A binder to this site on the spore coat protein U domain-containing protein of Enterobacteriaceae faced a problem of mixed chemistry. The surface was mostly loop, with leucines, prolines and aromatic rings lying among backbone polar groups and charges of both signs. Burying nonpolar atoms is generally favorable, but polar groups stripped of water need new partners.

Target sequence: MAIFTMLLSNKSISTTVQASFKISEHIFNGCQISQKKEIDFGNLSIAELVDKRPVAVGEIDVCCTPGVVIGVTLDGGKAASNNQRNMQTPDHKLLSYDIFFDPAYTLLWPPNLNHEYSEATSEPIAIPLYARLDTHNSIPKTGNYQDVINVTVKY

Starting nanobody (VHH) sequence: EVQLVESGGGLVQPGGSLTLSCAASGFDFSISSMAWYRQAPGKKRELVAGIRKFGSPGYADSVKGRFTISRDNAKNSVYLQMNSLRAEDTAVYYCAAVVWDIVLGQWGLYWGQGTLVTVSS

Predicted structure:
């Protein structure tokens, strides 16, 4: 089992998305996890937050010994409530977001759902993470919003 | 037991229309996001359309303007209206759901058995 930590952040509305990597003691057969793209919503104006549901796509690559079937789970992050993921500022203002399996941002990937992938080959498994903000029809306070997601690979 | 049962597939000519249905049982449909995926022979399963738990839809670019997804929470059903069908829409169509399993206390991703849509002259 390998644990990969992903930090979500936005830089100019001070909502910042970052990710980090952790390798857990549960790795068997030598899986490697790399973050190819951070989930970064970038600089968001109030108009973008009110009129649109901004999106960002991250990617992790998982490379395991060929022949194993792997499962991937994402946790709820540091500020989850009732299975709702939130980014937060240092003074704990919240901005909700969701992660989805699909590029149309419709099939939710909730906290702790394990998704099994095809049997590993010598090619990395590219796992896109489709993230979408949800302001719940309110204007969030300005600030630097971040979250950290732990990614667990089971095999 | 979670069940997703697709129906409505068949043979249709290019330019024709078809409605797929997915009847769901064994879970709280009202809080589940739902989607239609398809898989043509030799290709990866791909998103067609999805619908969030509060009803807003999303579509793959290849089907925007031609397909419409809807849900009826009273009937625990998701529908895919497919218009202006093309040969490249030929595939097995699968219903998918993200479900909160009350017994296990965890989320799960579930798939139906699929329904074949063939578009040919």
């Amino acid at each position: 089992m390998a644990i990969f930590t992903m930090l979500l952040s936005n830089k100019s509305i001070s909502t910042t998305v970052q990710a980090s990597f952790k390798i857990s003691e549960h790795i068997f057969n030598g899986c490697q996890i790399s973050q190819k793209k951070e989930i970064d919503f970038g600089n968001l104006s109030i108009a973008e937050l009110v009129d649109k549901r901004p999106v960002a796509v991250g990617e992790i690559d998982v490379c395991c010994t060929p022949g194993v079937v792997i499962g991937v789970t994402l946790d709820g992050g540091k500020a989850a409530s009732n299975n709702q993921r939130n980014m937060q500022t240092p003074d704990h203002k919240l901005l909700s977001y969701d992660i989805f399996f699909d590029p149309a941002y419709t099939l939710l990937w909730p906290p702790n759902l394990n998704h099994e992938y095809s049997e590993a080959t010598s090619e990395p498994i590219a796992i896109p993470l489709y993230a979408r903000l949800d302001t719940h029809n309110s204007i969030p306070k300005t600030g630097n919003y971040q979250d950290v997601i732990n990614v667990t690979v089971k095999y | 037991e979670v069940q997703l049962v697709e129906s409505g597939g068949g043979l249709v000519q290019p330019g024709g229309s078809l409605t797929l249905s997915c009847a769901a049982s064994g879970f709280d449909f009202s809080i589940s996001s739902m989607a239609w995926y398809r898989q043509a022979p030799g290709k990866k399963r791909e998103l067609v359309a999805g619908i969030r738990k509060f009803g807003s839809p999303g579509y793959a670019d290849s089907v925007k303007g031609r397909f419409t997804i809807s849900r009826d929470n009273a009937k625990n059903s998701v529908y895919l209206q497919m218009n202006s069908l093309r040969a490249e829409d030929t595939a097995v169509y699968y219903c998918a759901a993200v479900v909160w399993d009350i017994v296990l206390g965890q989320w799960g991703l579930y798939w139906g058995q699929g329904t074949l849509v063939t578009v040919s002259s």

Residues were numbered sequentially along each chain, without an antibody numbering scheme. All structures and effects on binding were computed rather than measured. Each design was made from, and compared with, the best one so far, called the template.

## Design 1: A97W+W107I

In the binder's CDR3, Ala97 grazed target Leu107, and Trp107 lay against target Pro110 and Leu113. A97W+W107I was predicted to impair binding, and no reliable complex emerged. Crowding at position 97 or lost ring surface at 107 could have been responsible.

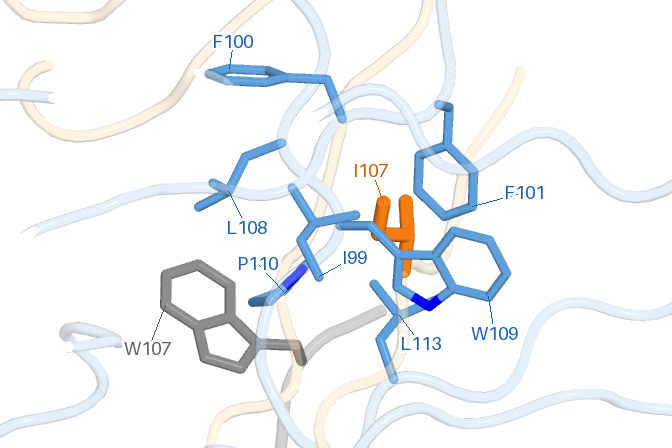
W107I overlaid on the template pose, with the old side chain gray, the new one orange, and target residues including Leu108, Pro110 and Leu113 blue. Dashes in these pictures mark polar contacts in a single prediction; the text counts only contacts that most of the models share.

## Design 2: R52V

R52V replaced a CDR2 arginine that hydrogen-bonded to the backbone of target Ala104 and Tyr105, touched Thr106, and sat near the like charge of Arg132. Predicted affinity was lower, with no dependable pose. Valine removed the charge but was probably too short to offer replacement contacts.

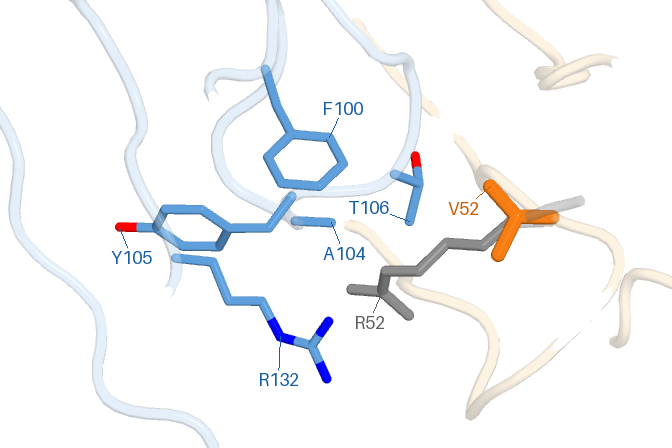
R52V overlaid on the template pose, near target Ala104, Tyr105, Thr106 and Arg132.

## Design 3: R52L+G58H

R52L+G58H changed the same arginine along with CDR2 Gly58, which brushed target Ala104 and Thr106. The pair was predicted to impair binding and left the binder's placement uncertain. Leucine could not supply arginine's hydrogen bonds, and histidine may have lacked room.

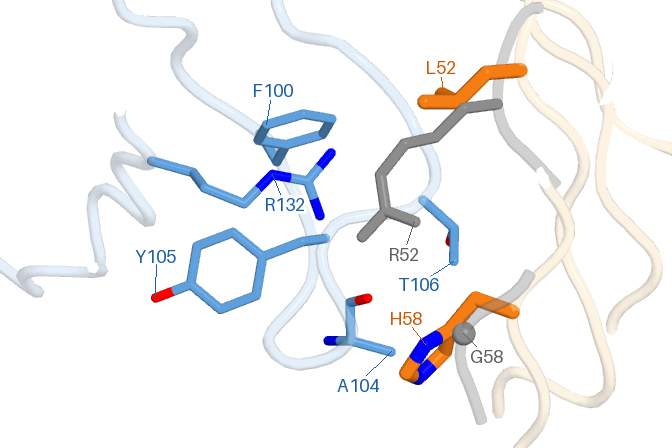
R52L+G58H with target Phe100, Ala104, Tyr105, Thr106 and Arg132.

## Design 4: S33F+G50D

Ser33 in CDR1 rested on target Leu107 and hydrogen-bonded to the Leu108 backbone, while Gly50 in CDR2 just reached target Thr106. With S33F+G50D, predicted affinity was lower and no convincing complex formed. A lost hydrogen bond, added bulk or a buried carboxylate might each explain this.

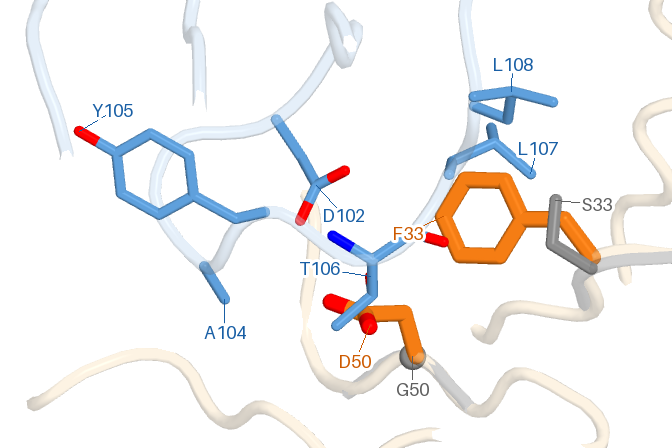
S33F+G50D overlaid on the template pose, beside target Thr106, Leu107 and Leu108.

## Design 5: W107F

W107F shrank the CDR3 ring that covered target Pro110 and Leu113. It was predicted to impair binding, and the pose was unresolved. Prolines stack well against aromatic faces, and this single mutation suggested that the patch needed the broader face of tryptophan.

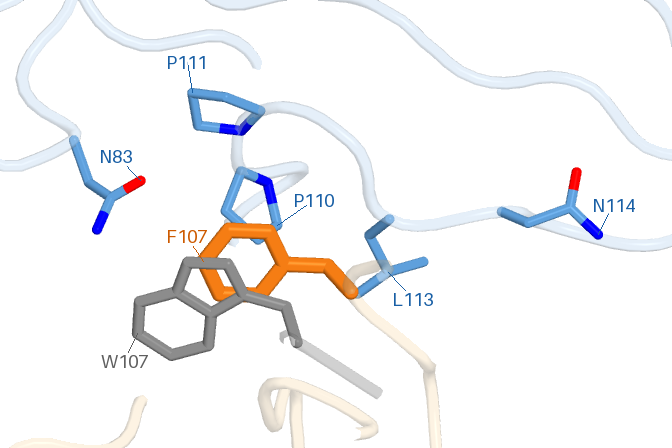
W107F overlaid on the template pose, near target Asn83, Pro110, Pro111 and Leu113.

## Design 6: R52Y

R52Y put a neutral aromatic residue in place of binder Arg52, which bonded to the backbone of target Ala104 and Tyr105 close to Arg132. Predicted affinity was much higher, and this design became the template.

Tyr52 hydrogen-bonded to target Asp98 and packed against Phe100, Thr106 and Leu108. Elsewhere, binder Ser33 gained a bond to the target Thr106 backbone, binder Phe54 met target His136, and binder Trp107 traded target Leu113 for Leu108. Binder Leu47 lost target Asp102. Relief of charge repulsion was unlikely to be the whole reason, since valine had also removed the charge. The ring's reach to a nonpolar patch probably mattered.

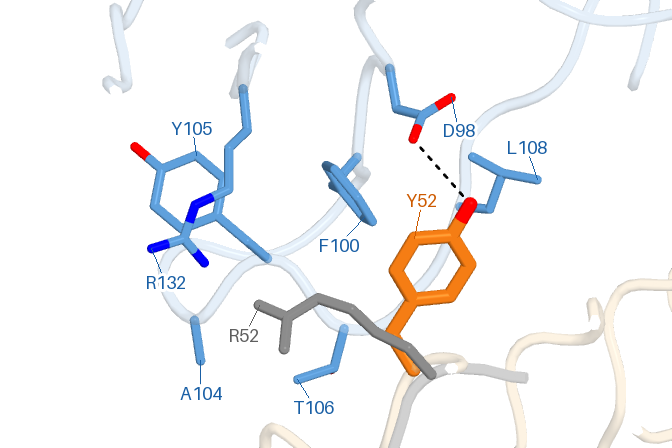
R52Y among target Asp98, Phe100, Thr106, Leu108 and Arg132.

## Design 7: S33N+F54D

Binder Ser33 now bonded to the backbone of target Thr106 and Leu108, and CDR2 Phe54 leaned on target His136. S33N+F54D was predicted to impair binding severely.

Asn33 kept only the Thr106 bond, and Asp54 found no stable partner. The pose shifted: binder Tyr52 lost target Asp98, Phe100 and Thr106, although binder Leu47 and Trp107 gained contacts. The larger asparagine may have displaced the binder, but this pair could not separate the two mutations.

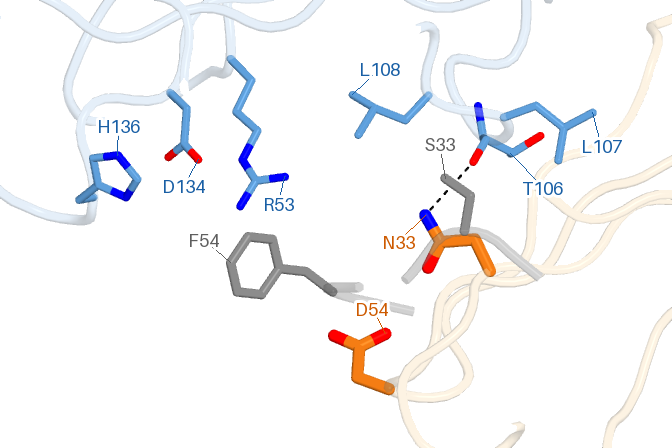
S33N+F54D with target Arg53, Thr106, Leu107, Leu108 and His136.

## Design 8: S30I+S33N

S30I+S33N combined the same change at the backbone-bonding Ser33 with one at CDR1 Ser30, which had no lasting target contact. Predicted affinity was far lower, without a trustworthy pose. Suspicion fell again on asparagine, although it was never tested alone.

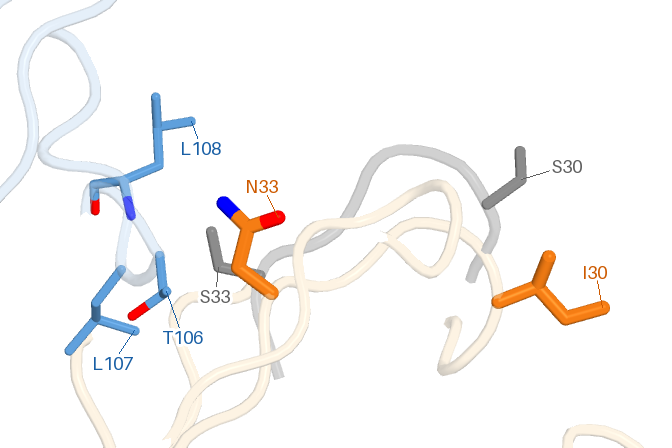
S30I+S33N with target Thr106, Leu107 and Leu108.

## Design 9: S33M+W100Q

S33M+W100Q altered the binder serine beside target Leu107 and the CDR3 tryptophan resting on target Asn83. The result was a much lower predicted affinity and no settled complex. Methionine lacked serine's hydroxyl and glutamine lacked the ring, so either loss could have contributed.

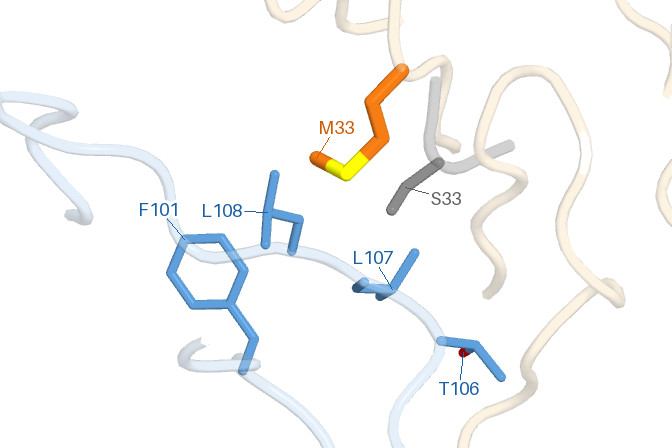
S33M with target Phe101, Thr106, Leu107 and Leu108.

## Design 10: I51L+F54D

In CDR2, Ile51 lightly touched target Thr106, and Phe54 lay on target His136. I51L+F54D was predicted to improve binding, and both mutations were carried forward.

Leu51 remained marginal, while Asp54 formed a salt bridge with target Arg53. Binder Leu47 and Trp107 regained target Asp102 and Leu113, respectively. Binder Ser33 lost its bond to target Leu108, and Tyr52 its packing against target Thr106. The charge pair was a plausible source of the gain, but Leu51 could not be excluded, and design 7 suggested that the value of Asp54 depended on its context.

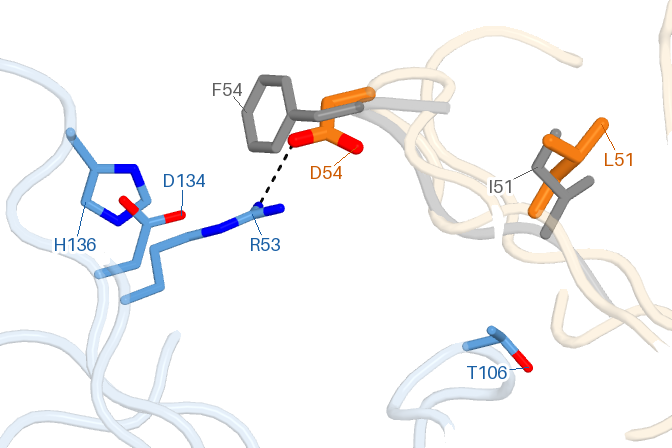
I51L+F54D with target Arg53, Thr106, Asp134 and His136.

## Design 11: S33R+G108I

In this template, binder Ser33 bonded to the target Thr106 backbone and touched Leu107, while CDR3 Gly108 skimmed target Leu113. Predicted affinity was far lower for S33R+G108I, which could not be placed reliably. Both mutations added bulk where space was probably limited.

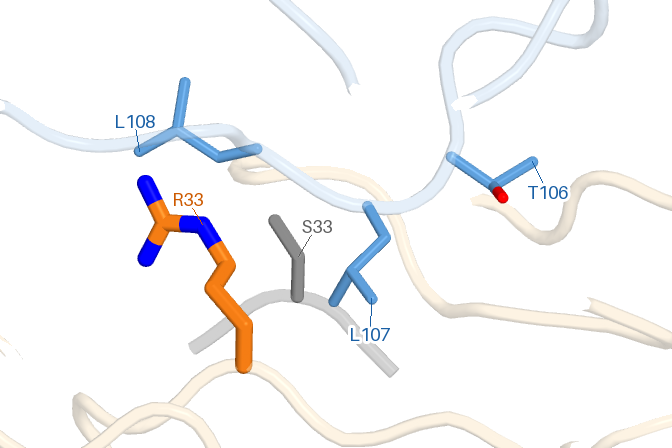
S33R with target Thr106, Leu107 and Leu108.

## Design 12: D28T+Y52F

CDR1 Asp28 made no persistent contact, whereas binder Tyr52 hydrogen-bonded to target Asp98 and lay against Phe100. Predicted affinity was higher with D28T+Y52F, which became the template.

Phe52 packed against target Asp98, Phe100 and Leu108. Binder Asp54 added a salt bridge to target Arg132, Ser33 recovered its bond to the target Leu108 backbone, and binder Ala96 met target Leu107. The tyrosine hydroxyl thus appeared dispensable, perhaps because its hydrogen bond scarcely repaid the cost of shedding water. An indirect contribution from D28T remained possible.

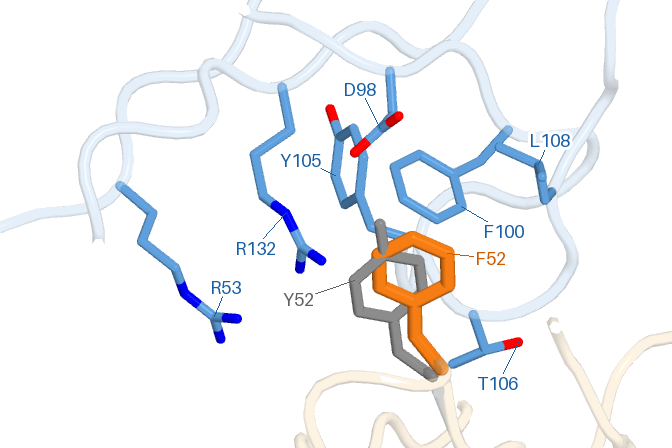
Y52F among target Arg53, Asp98, Phe100, Leu108 and Arg132.

## Design 13: V98W+W100N

In CDR3, Val98 nestled against target Leu107, Leu108 and Pro110, and Trp100 covered target Asn83. V98W+W100N was predicted to impair binding greatly, leaving no clear pose. Tryptophan may have overfilled valine's space, while asparagine gave up a broad packing surface.

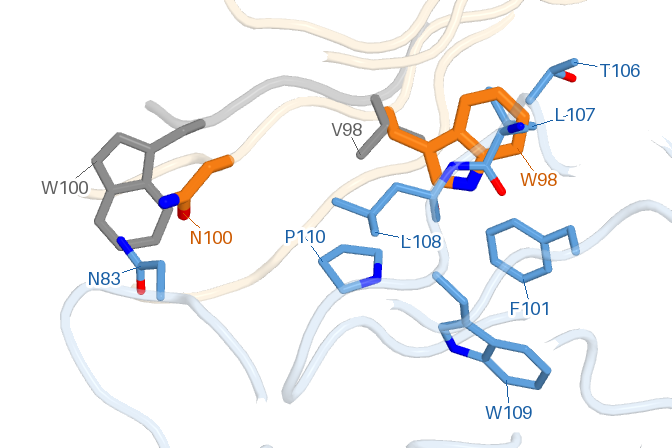
V98W+W100N overlaid on the template pose, near target Asn83, Leu107, Leu108 and Pro110.

## Design 14: S33E+A35I

S33E+A35I changed CDR1 at Ser33, bonded to the backbone on either side of target Leu107, and at Ala35, in faint contact with target Thr106 and Leu107. Predicted affinity was much lower, and the complex was poorly defined. A carboxylate probably suited this backbone badly, and isoleucine may have added crowding.

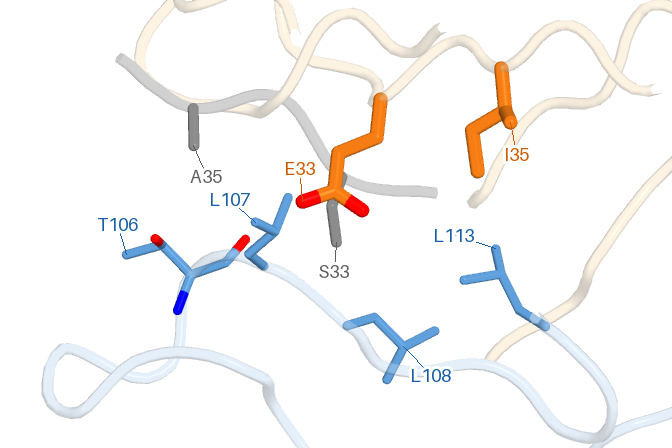
S33E+A35I with target Thr106, Leu107, Leu108 and Leu113.

## Design 15: S32Y+G50Y

Binder Ser32 and Gly50 only grazed target Leu108 and Thr106, respectively. S32Y+G50Y was predicted to impair binding sharply, with no credible placement. Light contact need not mean spare room, and either ring might have clashed.

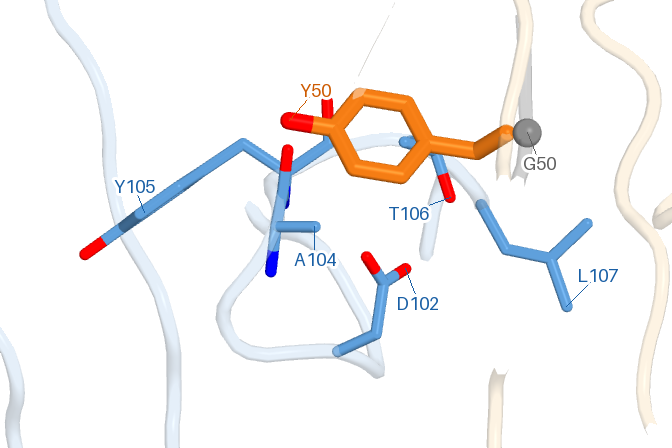
G50Y overlaid on the template pose, beside target Ala104, Tyr105, Thr106 and Leu107.

## Design 16: W107D

W107D replaced the CDR3 tryptophan that by now spanned target Asn83, Leu108, Pro110, Pro111 and Leu113. Predicted affinity was far lower, and no reliable pose remained. A short, charged side chain presumably could not cover this largely nonpolar patch.

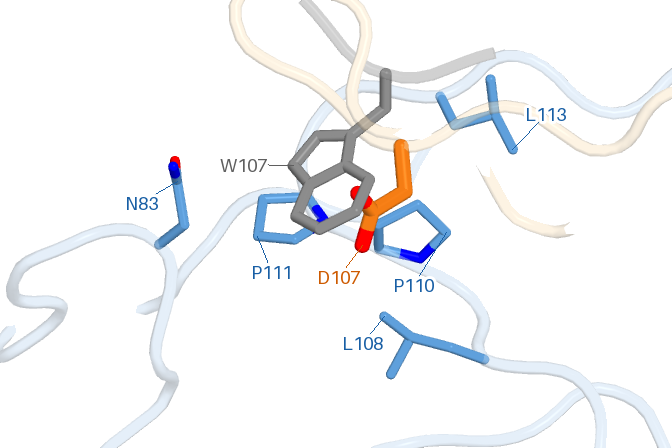
W107D overlaid on the template pose, with target Asn83, Leu108, Pro110, Pro111 and Leu113.

## Design 17: F52Q+W107L

F52Q+W107L exchanged the binder rings lying against target Phe100 and Pro110, respectively, both of which also touched target Leu108. The mutations were predicted to impair binding heavily, and the arrangement of the chains was uncertain. Probably neither side chain reproduced a flat aromatic face, though their separate costs were unknown.

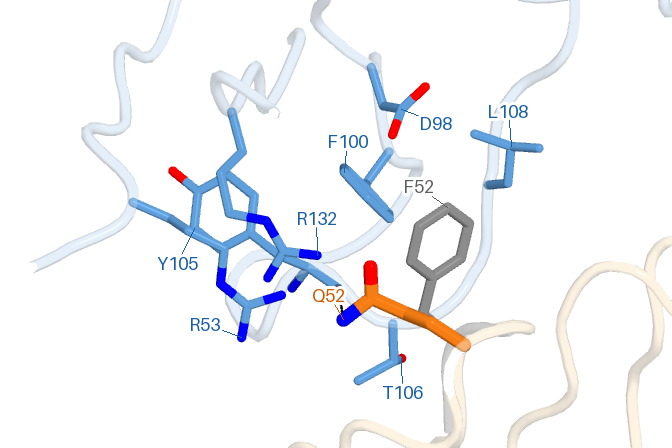
F52Q among target Asp98, Phe100, Leu108 and Arg132.

## Design 18: S33M+P57I

Binder Ser33 held the backbone of target Thr106 and Leu108, and CDR2 Pro57 brushed target Thr106. S33M+P57I gave a much lower predicted affinity and no dependable complex. Loss of the serine's hydrogen bonds was a likely cause, although replacing proline might also have loosened CDR2.

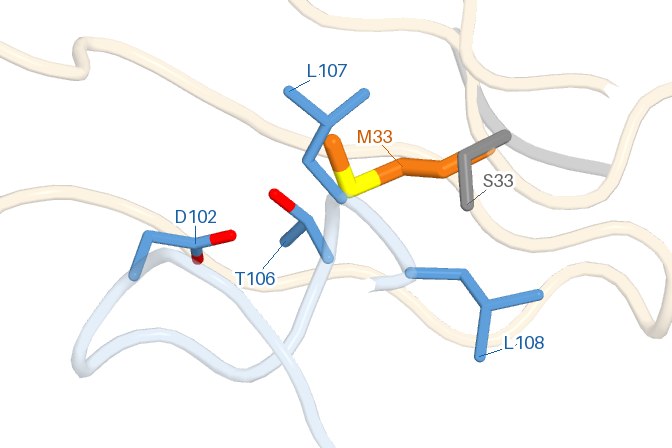
S33M overlaid on the template pose, near target Asp102, Thr106, Leu107 and Leu108.

## What the predictions favored

The best overall was design 12, carrying D28T+I51L+R52F+F54D relative to the start. Its predicted affinity was much higher than that of the starting nanobody, and its interface was modelled with confidence.

Final sequence: EVQLVESGGGLVQPGGSLTLSCAASGFTFSISSMAWYRQAPGKKRELVAGLFKDGSPGYADSVKGRFTISRDNAKNSVYLQMNSLRAEDTAVYYCAAVVWDIVLGQWGLYWGQGTLVTVSS

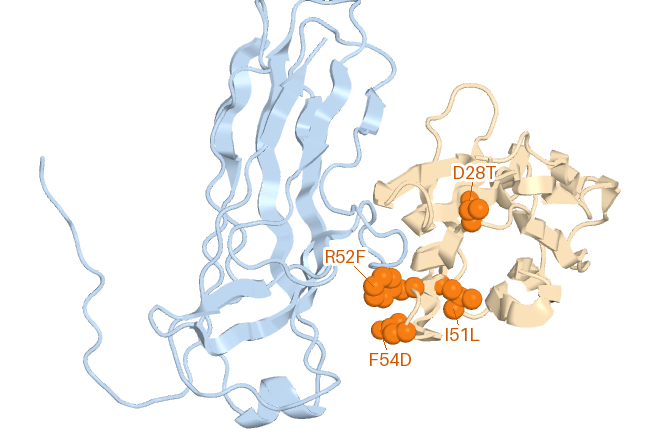
The final complex, with the target pale blue, the binder pale orange, and side chains that differ from the start as orange spheres.

The predictions favored a binder fitted closely around the target loop from Thr106 to Leu113. A small hydroxyl side chain at binder position 33 bonded to the loop's backbone, while binder Tyr37, Ala96 and Val98 surrounded target Leu107. Aromatic rings flanked target Leu108: phenylalanine or tyrosine at binder position 52 reached target Phe100, and tryptophan at binder position 107 covered the target's prolines.

In the best model, an aspartate at binder position 54 paired with target Arg53 and Arg132, and binder Ser56 also hydrogen-bonded to Arg53. Binder Leu47 added packing against target Asp102 and Ala104, and binder Trp100 against target Asn83.

The predictions disfavored arginine or valine at binder position 52 and smaller substitutes for Trp107. They also disfavored every design that enlarged binder Ser33, Gly50 or Val98 or replaced Trp100, though that evidence came only from paired mutations. The preferred pattern was small residues against the target backbone, broad rings on its nonpolar patches, and negative charge beside its arginines.